Q: The target is epoxyqueuosine reductase QueH from the Terrabacteria group.

Target sequence: MAKVLLHTCCGPCLIYSYEKLTKEGHDVTCFYYNPNIHPFKEYKERLKSVRKCCKELSIPLIVGDYEMEEYFRRVAFHEDERCSICYNLRLEKTAKIAKSENLDAFTTTLTISPYQSIESIKEIGGKVAQEIGVQFLFKDFREGFKESHEKAKEMDLYMQKYCGCLFSEWERYDKRKERKRVKSNMET

Starting minibinder: GEEEEITRIFILKLGEKEEDYNFPYDLDEEEEYDAQYYYYMGLYMAYRLEPIAEEKGYAKETFKTDDAKVEVEVYKKDGEIWAKLTIIQKRR

Co-folded model of the target and the binder:
Amino acid sequence: MAKVLLHTCCGPCLIYSYEKLTKEGHDVTCFYYNPNIHPFKEYKERLKSVRKCCKELSIPLIVGDYEMEEYFRRVAFHEDERCSICYNLRLEKTAKIAKSENLDAFTTTLTISPYQSIESIKEIGGKVAQEIGVQFLFKDFREGFKESHEKAKEMDLYMQKYCGCLFSEWERYDKRKERKRVKSNMET
Amino acid sequence: GEEEEITRIFILKLGEKEEDYNFPYDLDEEEEYDAQYYYYMGLYMAYRLEPIAEEKGYAKETFKTDDAKVEVEVYKKDGEIWAKLTIIQKRR
């Protein structure tokens, strides 16, 4: 049994992850910290969903500062590496909060998504754990992706349309517009 | 025909926390989404220009799409870094 801080990216990702961890006997506190979510309206919508989920399931929730400017400063001129930077930002903050709250370990809801690099998350989480001095409890939650999203719909939770960052939105937006303008945006 | 354009100007100090920013114009869902997208693109451009403005006092960049122009000026004032975002967006 461990006191675990669960980095929480969204409500739909939380349900299965929380149930699995509590079934394994862990004492779970959720931590919402997502400086990568833009615009602020989307960040708030996802936070509202997490708050609703935590309220209905009686889960303690810590809400971090948004810190969008930290994300932008770190990603500036490193856009090709943005996902690794994003994992590091969120896992590093989670580990620091877990340590300051005298918790035993930290983990993340990110490993439920088939669209995330689970190997990168495992590697970065392990490195962060060593640097900060708190255990990274790696869990592969991918088996619960569909179940968690179905339960989220039953709870009428907000269902996000993209990973959350400006650059994933740029890719969606750019593909939608590419047939009309080919040259000018490739230079930015 | 004539296309309507909306010009929005934001003057902000870099490093301040993000708060609710509403686009209270009579925009449909897609227009509002695009407006917020261009604002955040402008913010990101400002943070890219921040180190240049810190060193040289001023930096400027322009980003253009089929339906918008985002002009970003970043400047040093009294030891702080400020950004002026000028966003010109076509309406549909």

All structures and binding outcomes here are predicted, and none is measured.

Could the binder mutations E32K, Y37F, L43G and R48W weaken the interaction?

A: Yes, they likely weaken it greatly, leaving no reliable model of the complex. Originally, binder R48 forms a salt bridge with target E79, and binder L43 rests against target M68. Tryptophan removes the charge, while glycine removes a side chain and may loosen the first helix, but no single mutation can be blamed.

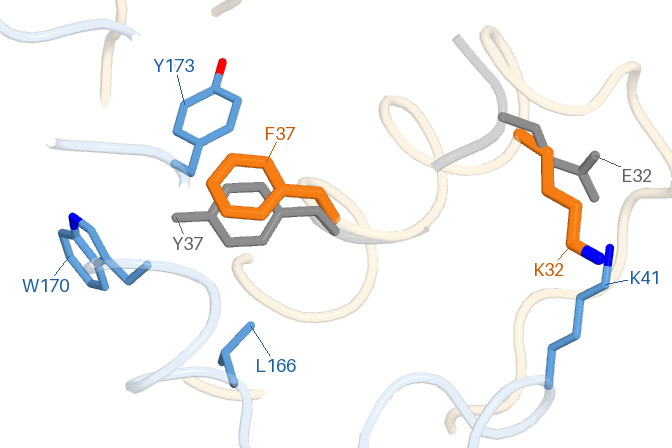
Y37F and E32K are overlaid on the earlier pose near target K41, L166, W170 and Y173, with old side chains gray, new ones orange and target residues blue. Throughout, dashed lines are the polar contacts of just the one model drawn; the text counts only contacts that most of the models share.

Q: Suppose E16R, E18T, Y37Q and Y47W enter the starting design. What happens?

A: Predicted binding weakens. Binder Q37 lacks tyrosine's contacts with target L166 and Y173, and binder D20 loses its salt bridge to target K44. These losses may outweigh the larger W47 reaching target M68.

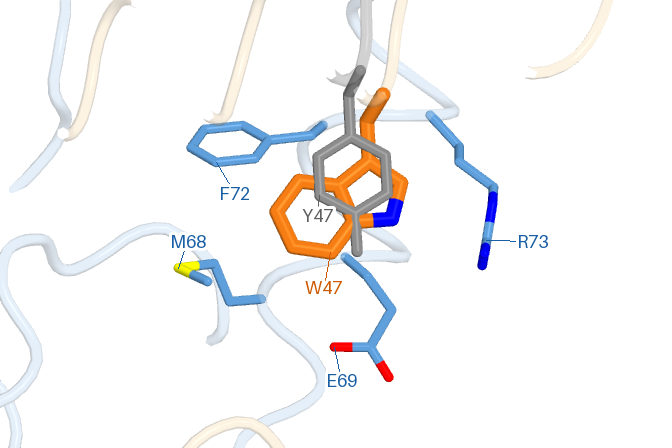
Y47W is shown with target M68, E69, F72 and R73.

Q: Predict the effect of Y33N, L43V, Y44M and K64Y on complex formation.

A: It is predicted to be strongly disfavoured, with no dependable placement. Binder Y33 and Y44 originally hydrogen-bond to target E169 and E79, respectively, and Y44 nestles among target F72, V75, L166 and F167. Removing both rings plausibly costs polar and hydrophobic contacts together.

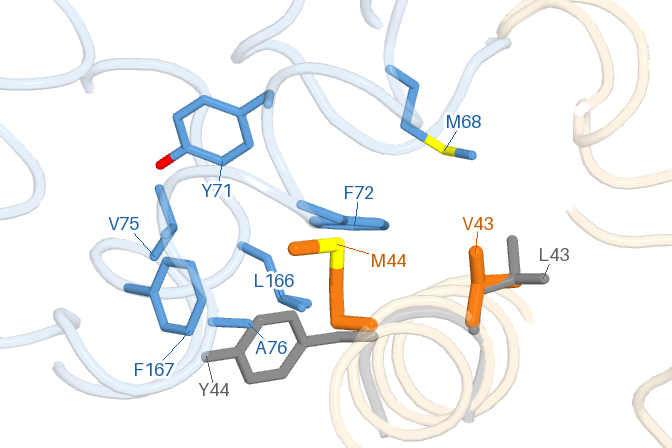
Y44M and L43V are overlaid on the earlier pose near target M68, F72 and F167.

Q: Is the K17Y variant predicted to bind more strongly?

A: Yes, it appears to, and it replaces the starting design as the incumbent, the basis for further mutations. The binder's loop lysine only grazes target D65, whereas tyrosine lies against target M68 and E69 and hydrogen-bonds to the latter. A ring with a polar tip seems to suit this mixed surface, although the binder also shifts position.

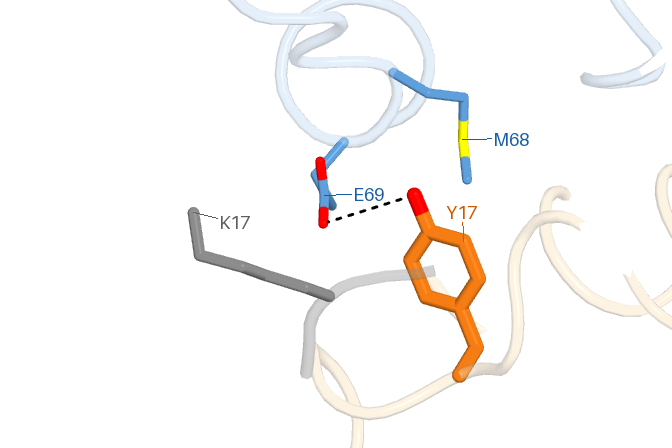
K17Y is shown near target M68 and E69, with the old binder overlaid on the new pose.

Q: Could D20E, Q36S, Y40F and K64E weaken the interaction?

A: Yes, the prediction is weaker binding. Binder position 20 loses target F40 and K44, and the shorter S36 scarcely reaches target P39. New backbone hydrogen bonds from binder E64 to target V182 and K183 apparently do not compensate.

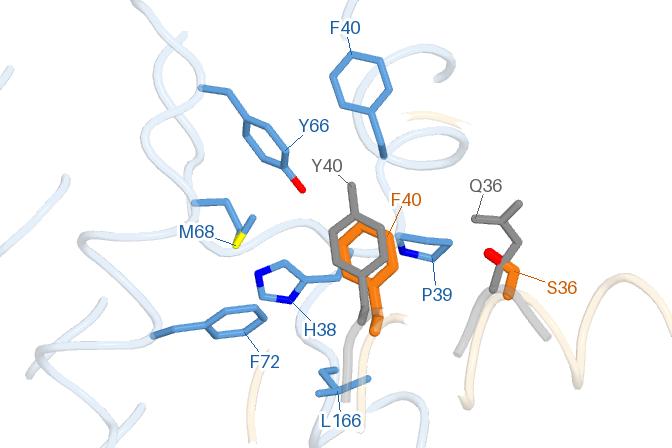
Y40F and Q36S appear beside target H38, P39 and F40.

Q: Suppose the incumbent receives E18L, M41H, F63L and E80K. What follows?

A: Binding is expected to improve, making this the incumbent. In the binder, M41 only brushes target L166, while H41 settles against target L166 and W170; L63 also meets target R181. Neither L18 nor K80 makes lasting contact. Better packing may explain the gain, but the credit belongs to the set.

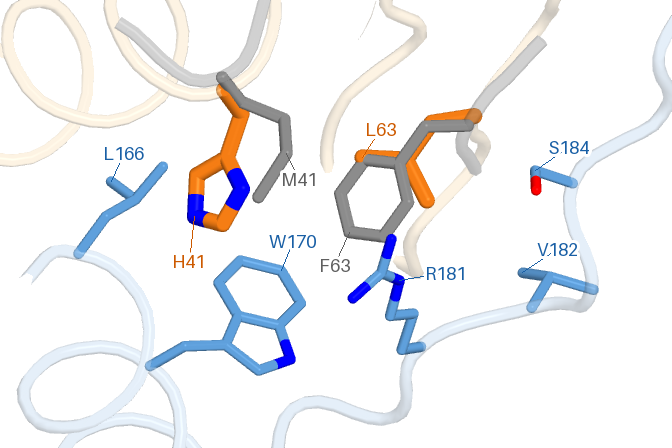
F63L and M41H are shown with target L166, W170 and R181.

Q: How should Y40F, Y44F, R48P and E61A affect complex formation?

A: It is predicted to be heavily disfavoured, with no trustworthy bound arrangement. The binder loses both the Y44 hydroxyl and the R48 charge that engage target E79, and proline may distort the helix.

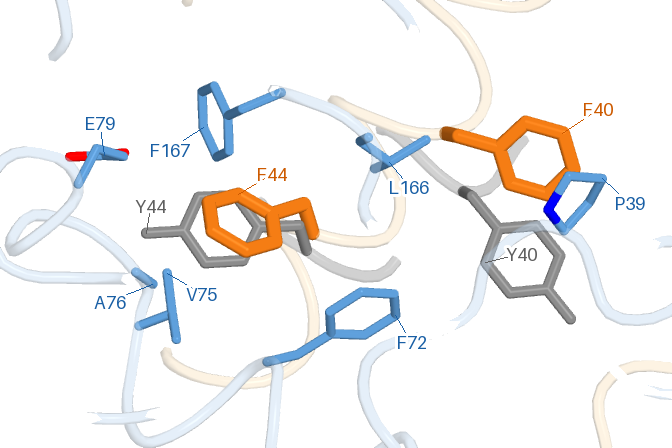
Y44F and Y40F appear with target P39, F72 and E79.

Q: Is a design with Y47Q, L49D and Y58F predicted to bind more strongly?

A: No, it appears far weaker and cannot be placed reliably. The incumbent's Y47 covers target E69, F72 and R73, and its L49 touches target M186. Polar replacements probably suit these packing roles poorly.

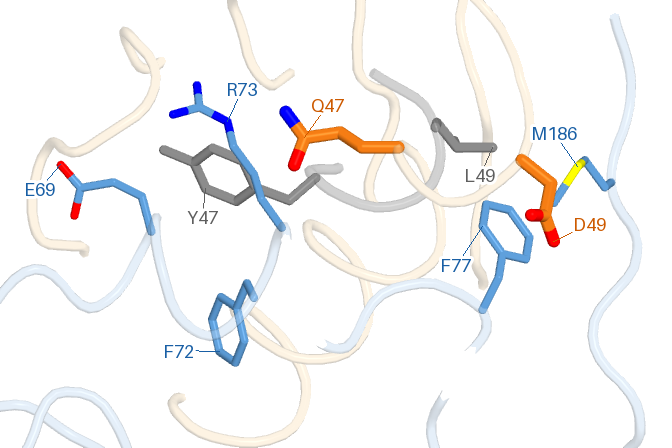
Y47Q and L49D are overlaid on the earlier pose near target F72, R73 and M186.

Q: Could D20E alone weaken the interaction?

A: Unlikely; predicted binding stays similar, and the incumbent remains. Either acid in this binder loop pairs with target K44, suggesting that the extra length is tolerated.

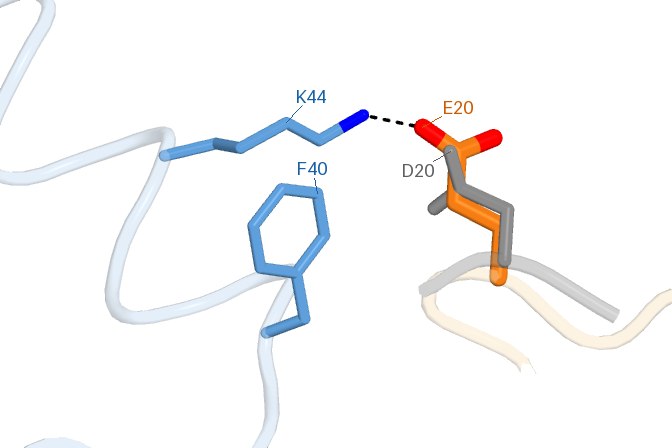
D20E is shown beside target F40 and K44.

Q: Suppose D34L, Y44L, E61Y and I88T are introduced. What happens to binding?

A: It is expected to fall sharply, and no convincing complex emerges. Leucines cannot reproduce binder D34's salt bridge to target K177 or binder Y44's hydrogen bond to target E79, which may contribute.

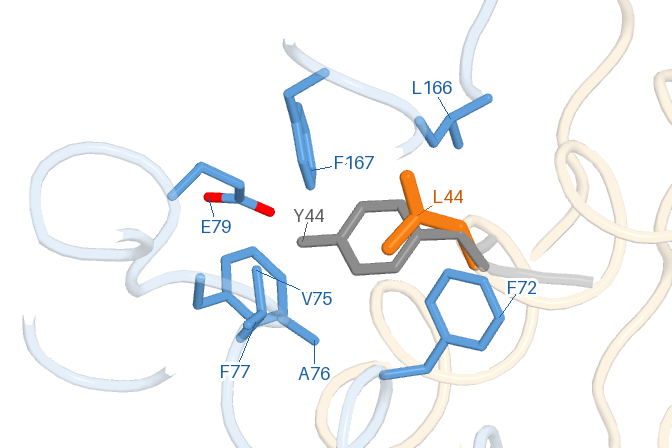
Y44L appears among target F72, V75, E79 and F167.

Q: Predict the effect of L49I on complex formation.

A: It is predicted to be disfavoured. Binder L49, on the first helix, contacts target M186, but isoleucine has no stable partner. Both are hydrophobic, so the position of the branch probably matters.

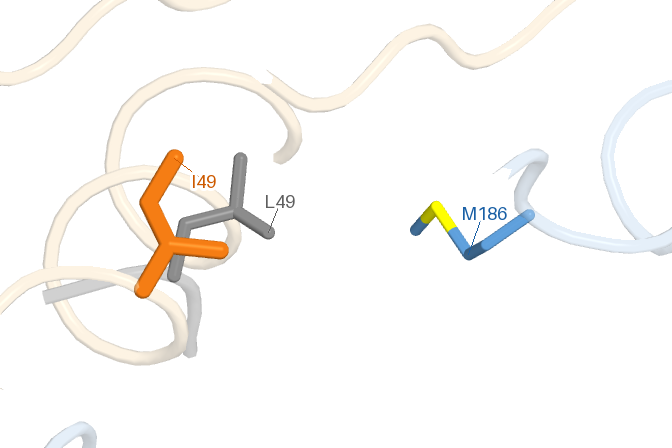
L49I is shown with target M186.

Q: Is the D20E, Y37F and E61D variant predicted to bind more strongly?

A: Yes, it appears stronger and becomes the incumbent. Binder F37 gives up tyrosine's hydrogen bonds to target Y162 and the H38 backbone, but keeps its packing and adds target L166. Binder E20 still pairs with target K44, while D61 loses target S184. Added hydrophobic contact may help, though the contacts do not clearly explain the gain.

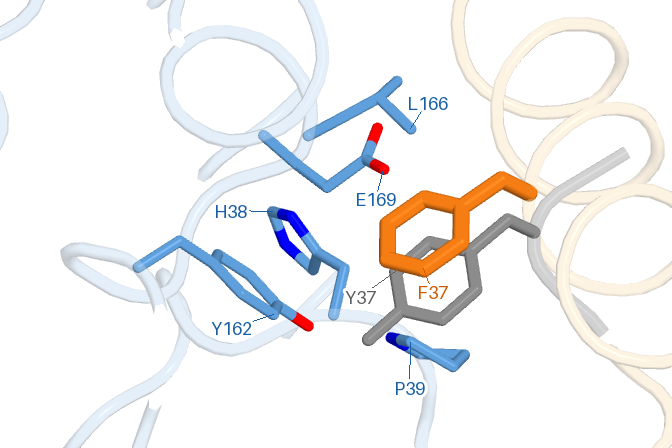
Y37F appears with target H38, P39, Y162, L166 and E169.

Q: Could F37Y, H41L and Y44L weaken the interaction?

A: Yes, severely in the prediction, which leaves the binder's position uncertain. The incumbent's H41 lies against target L166 and W170, and its Y44 hydrogen-bonds to target E79 and the V75 backbone. Leucine offers neither a flat ring nor a polar group, a possible cause.

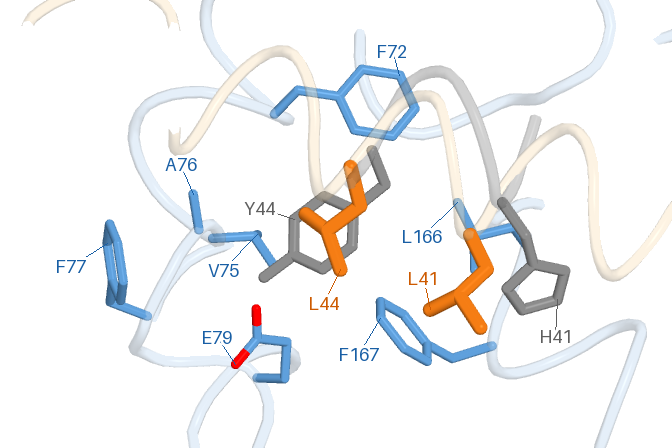
Y44L and H41L are shown near target V75, E79 and L166.

Q: Suppose the mutations are L43A, E50R, D67E and R92P. What then?

A: Modelled binding weakens greatly. Reversing binder E50's charge removes its salt bridge to target R73. The binder also shifts, and its Y17 loses target Y66 and M68. A new bridge from binder E67 to target R179 seems insufficient to offset this.

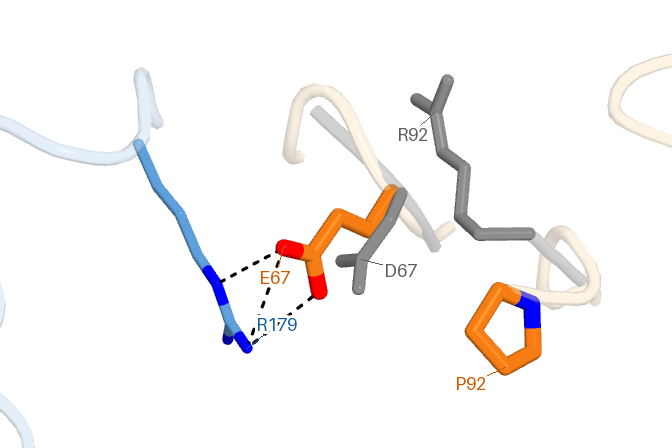
D67E and R92P are shown with target R179, the old binder overlaid on the new pose.

Q: What is the forecast for complex formation with E31D, F37Y, H41M and Y44F?

A: It is predicted to be strongly disfavoured. Binder F44 keeps tyrosine's packing but loses the hydrogen bonds to target V75 and E79. The hydroxyl may therefore matter, although binder M41 also lacks the contact with target W170, and binder E20 releases target K44.

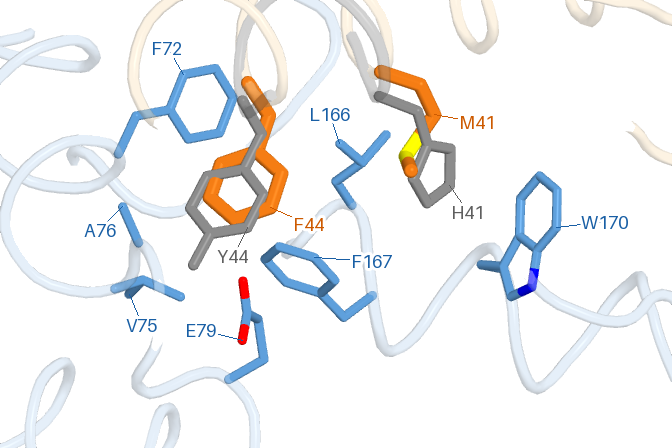
Y44F and H41M appear with target V75, E79, L166 and W170.

Q: Is the Y44D variant predicted to bind more strongly?

A: No, it appears far weaker, with no credible bound position. This isolates binder Y44. Aspartate is probably too small to fill its place between target F72 and F167, and may repel target E79.

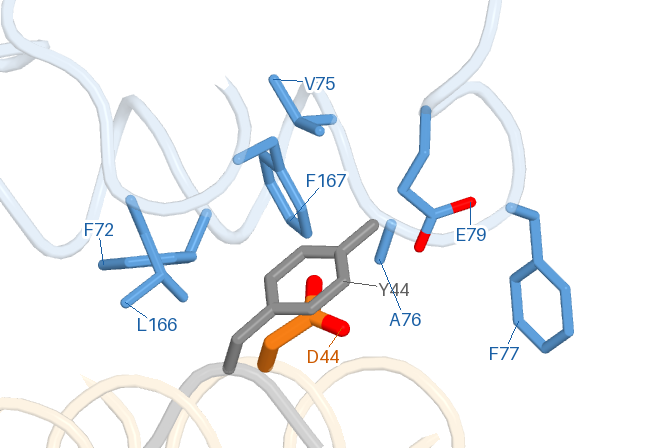
Y44D is shown among target F72, E79 and F167.

Q: Could E30F, Y44E and D67Q weaken the interaction?

A: Yes, a large loss is predicted, and the complex is unresolved. Binder E30 and D67 have little contact beforehand, so suspicion falls on replacing Y44 with another acid in a largely hydrophobic site.

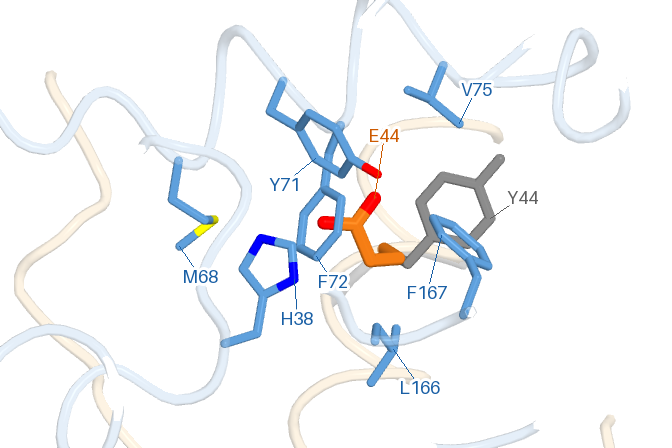
Y44E is overlaid on the earlier pose near target F72, V75 and F167.

Q: Which design is best overall?

A: The incumbent carrying K17Y, E18L, D20E, Y37F, M41H, E61D, F63L and E80K, which is predicted to bind far better than the start.

Its sequence: GEEEEITRIFILKLGEYLEEYNFPYDLDEEEEYDAQFYYYHGLYMAYRLEPIAEEKGYAKDTLKTDDAKVEVEVYKKDGKIWAKLTIIQKRR

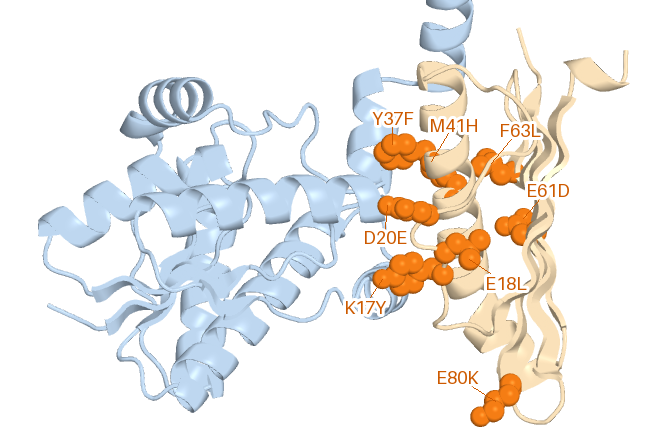
The final complex shows the target in pale blue and the binder in pale orange, with mutated side chains as orange spheres.

Q: What does this target want from a binder?

A: The predictions favour a helix rich in aromatic residues. Binder Y44 has the clearest support, combining hydrophobic packing with hydrogen bonds to target V75 and E79. Around it, binder F37 and Y40 cover target H38 and P39, binder H41 meets target L166 and W170, and binder Y47 lies against target F72. Single mutations also support tyrosine at binder loop position 17 and leucine over isoleucine at 49.

The favoured design adds complementary charges: binder E20, D34, R48 and E50 pair with target K44, R179, E79 and R73, respectively. The predictions argue against replacing binder Y44, most directly with an acid. With less certainty, since these mutations come in groups, they also discourage glycine or proline in the helix and losing the native charges at binder positions 48 and 50.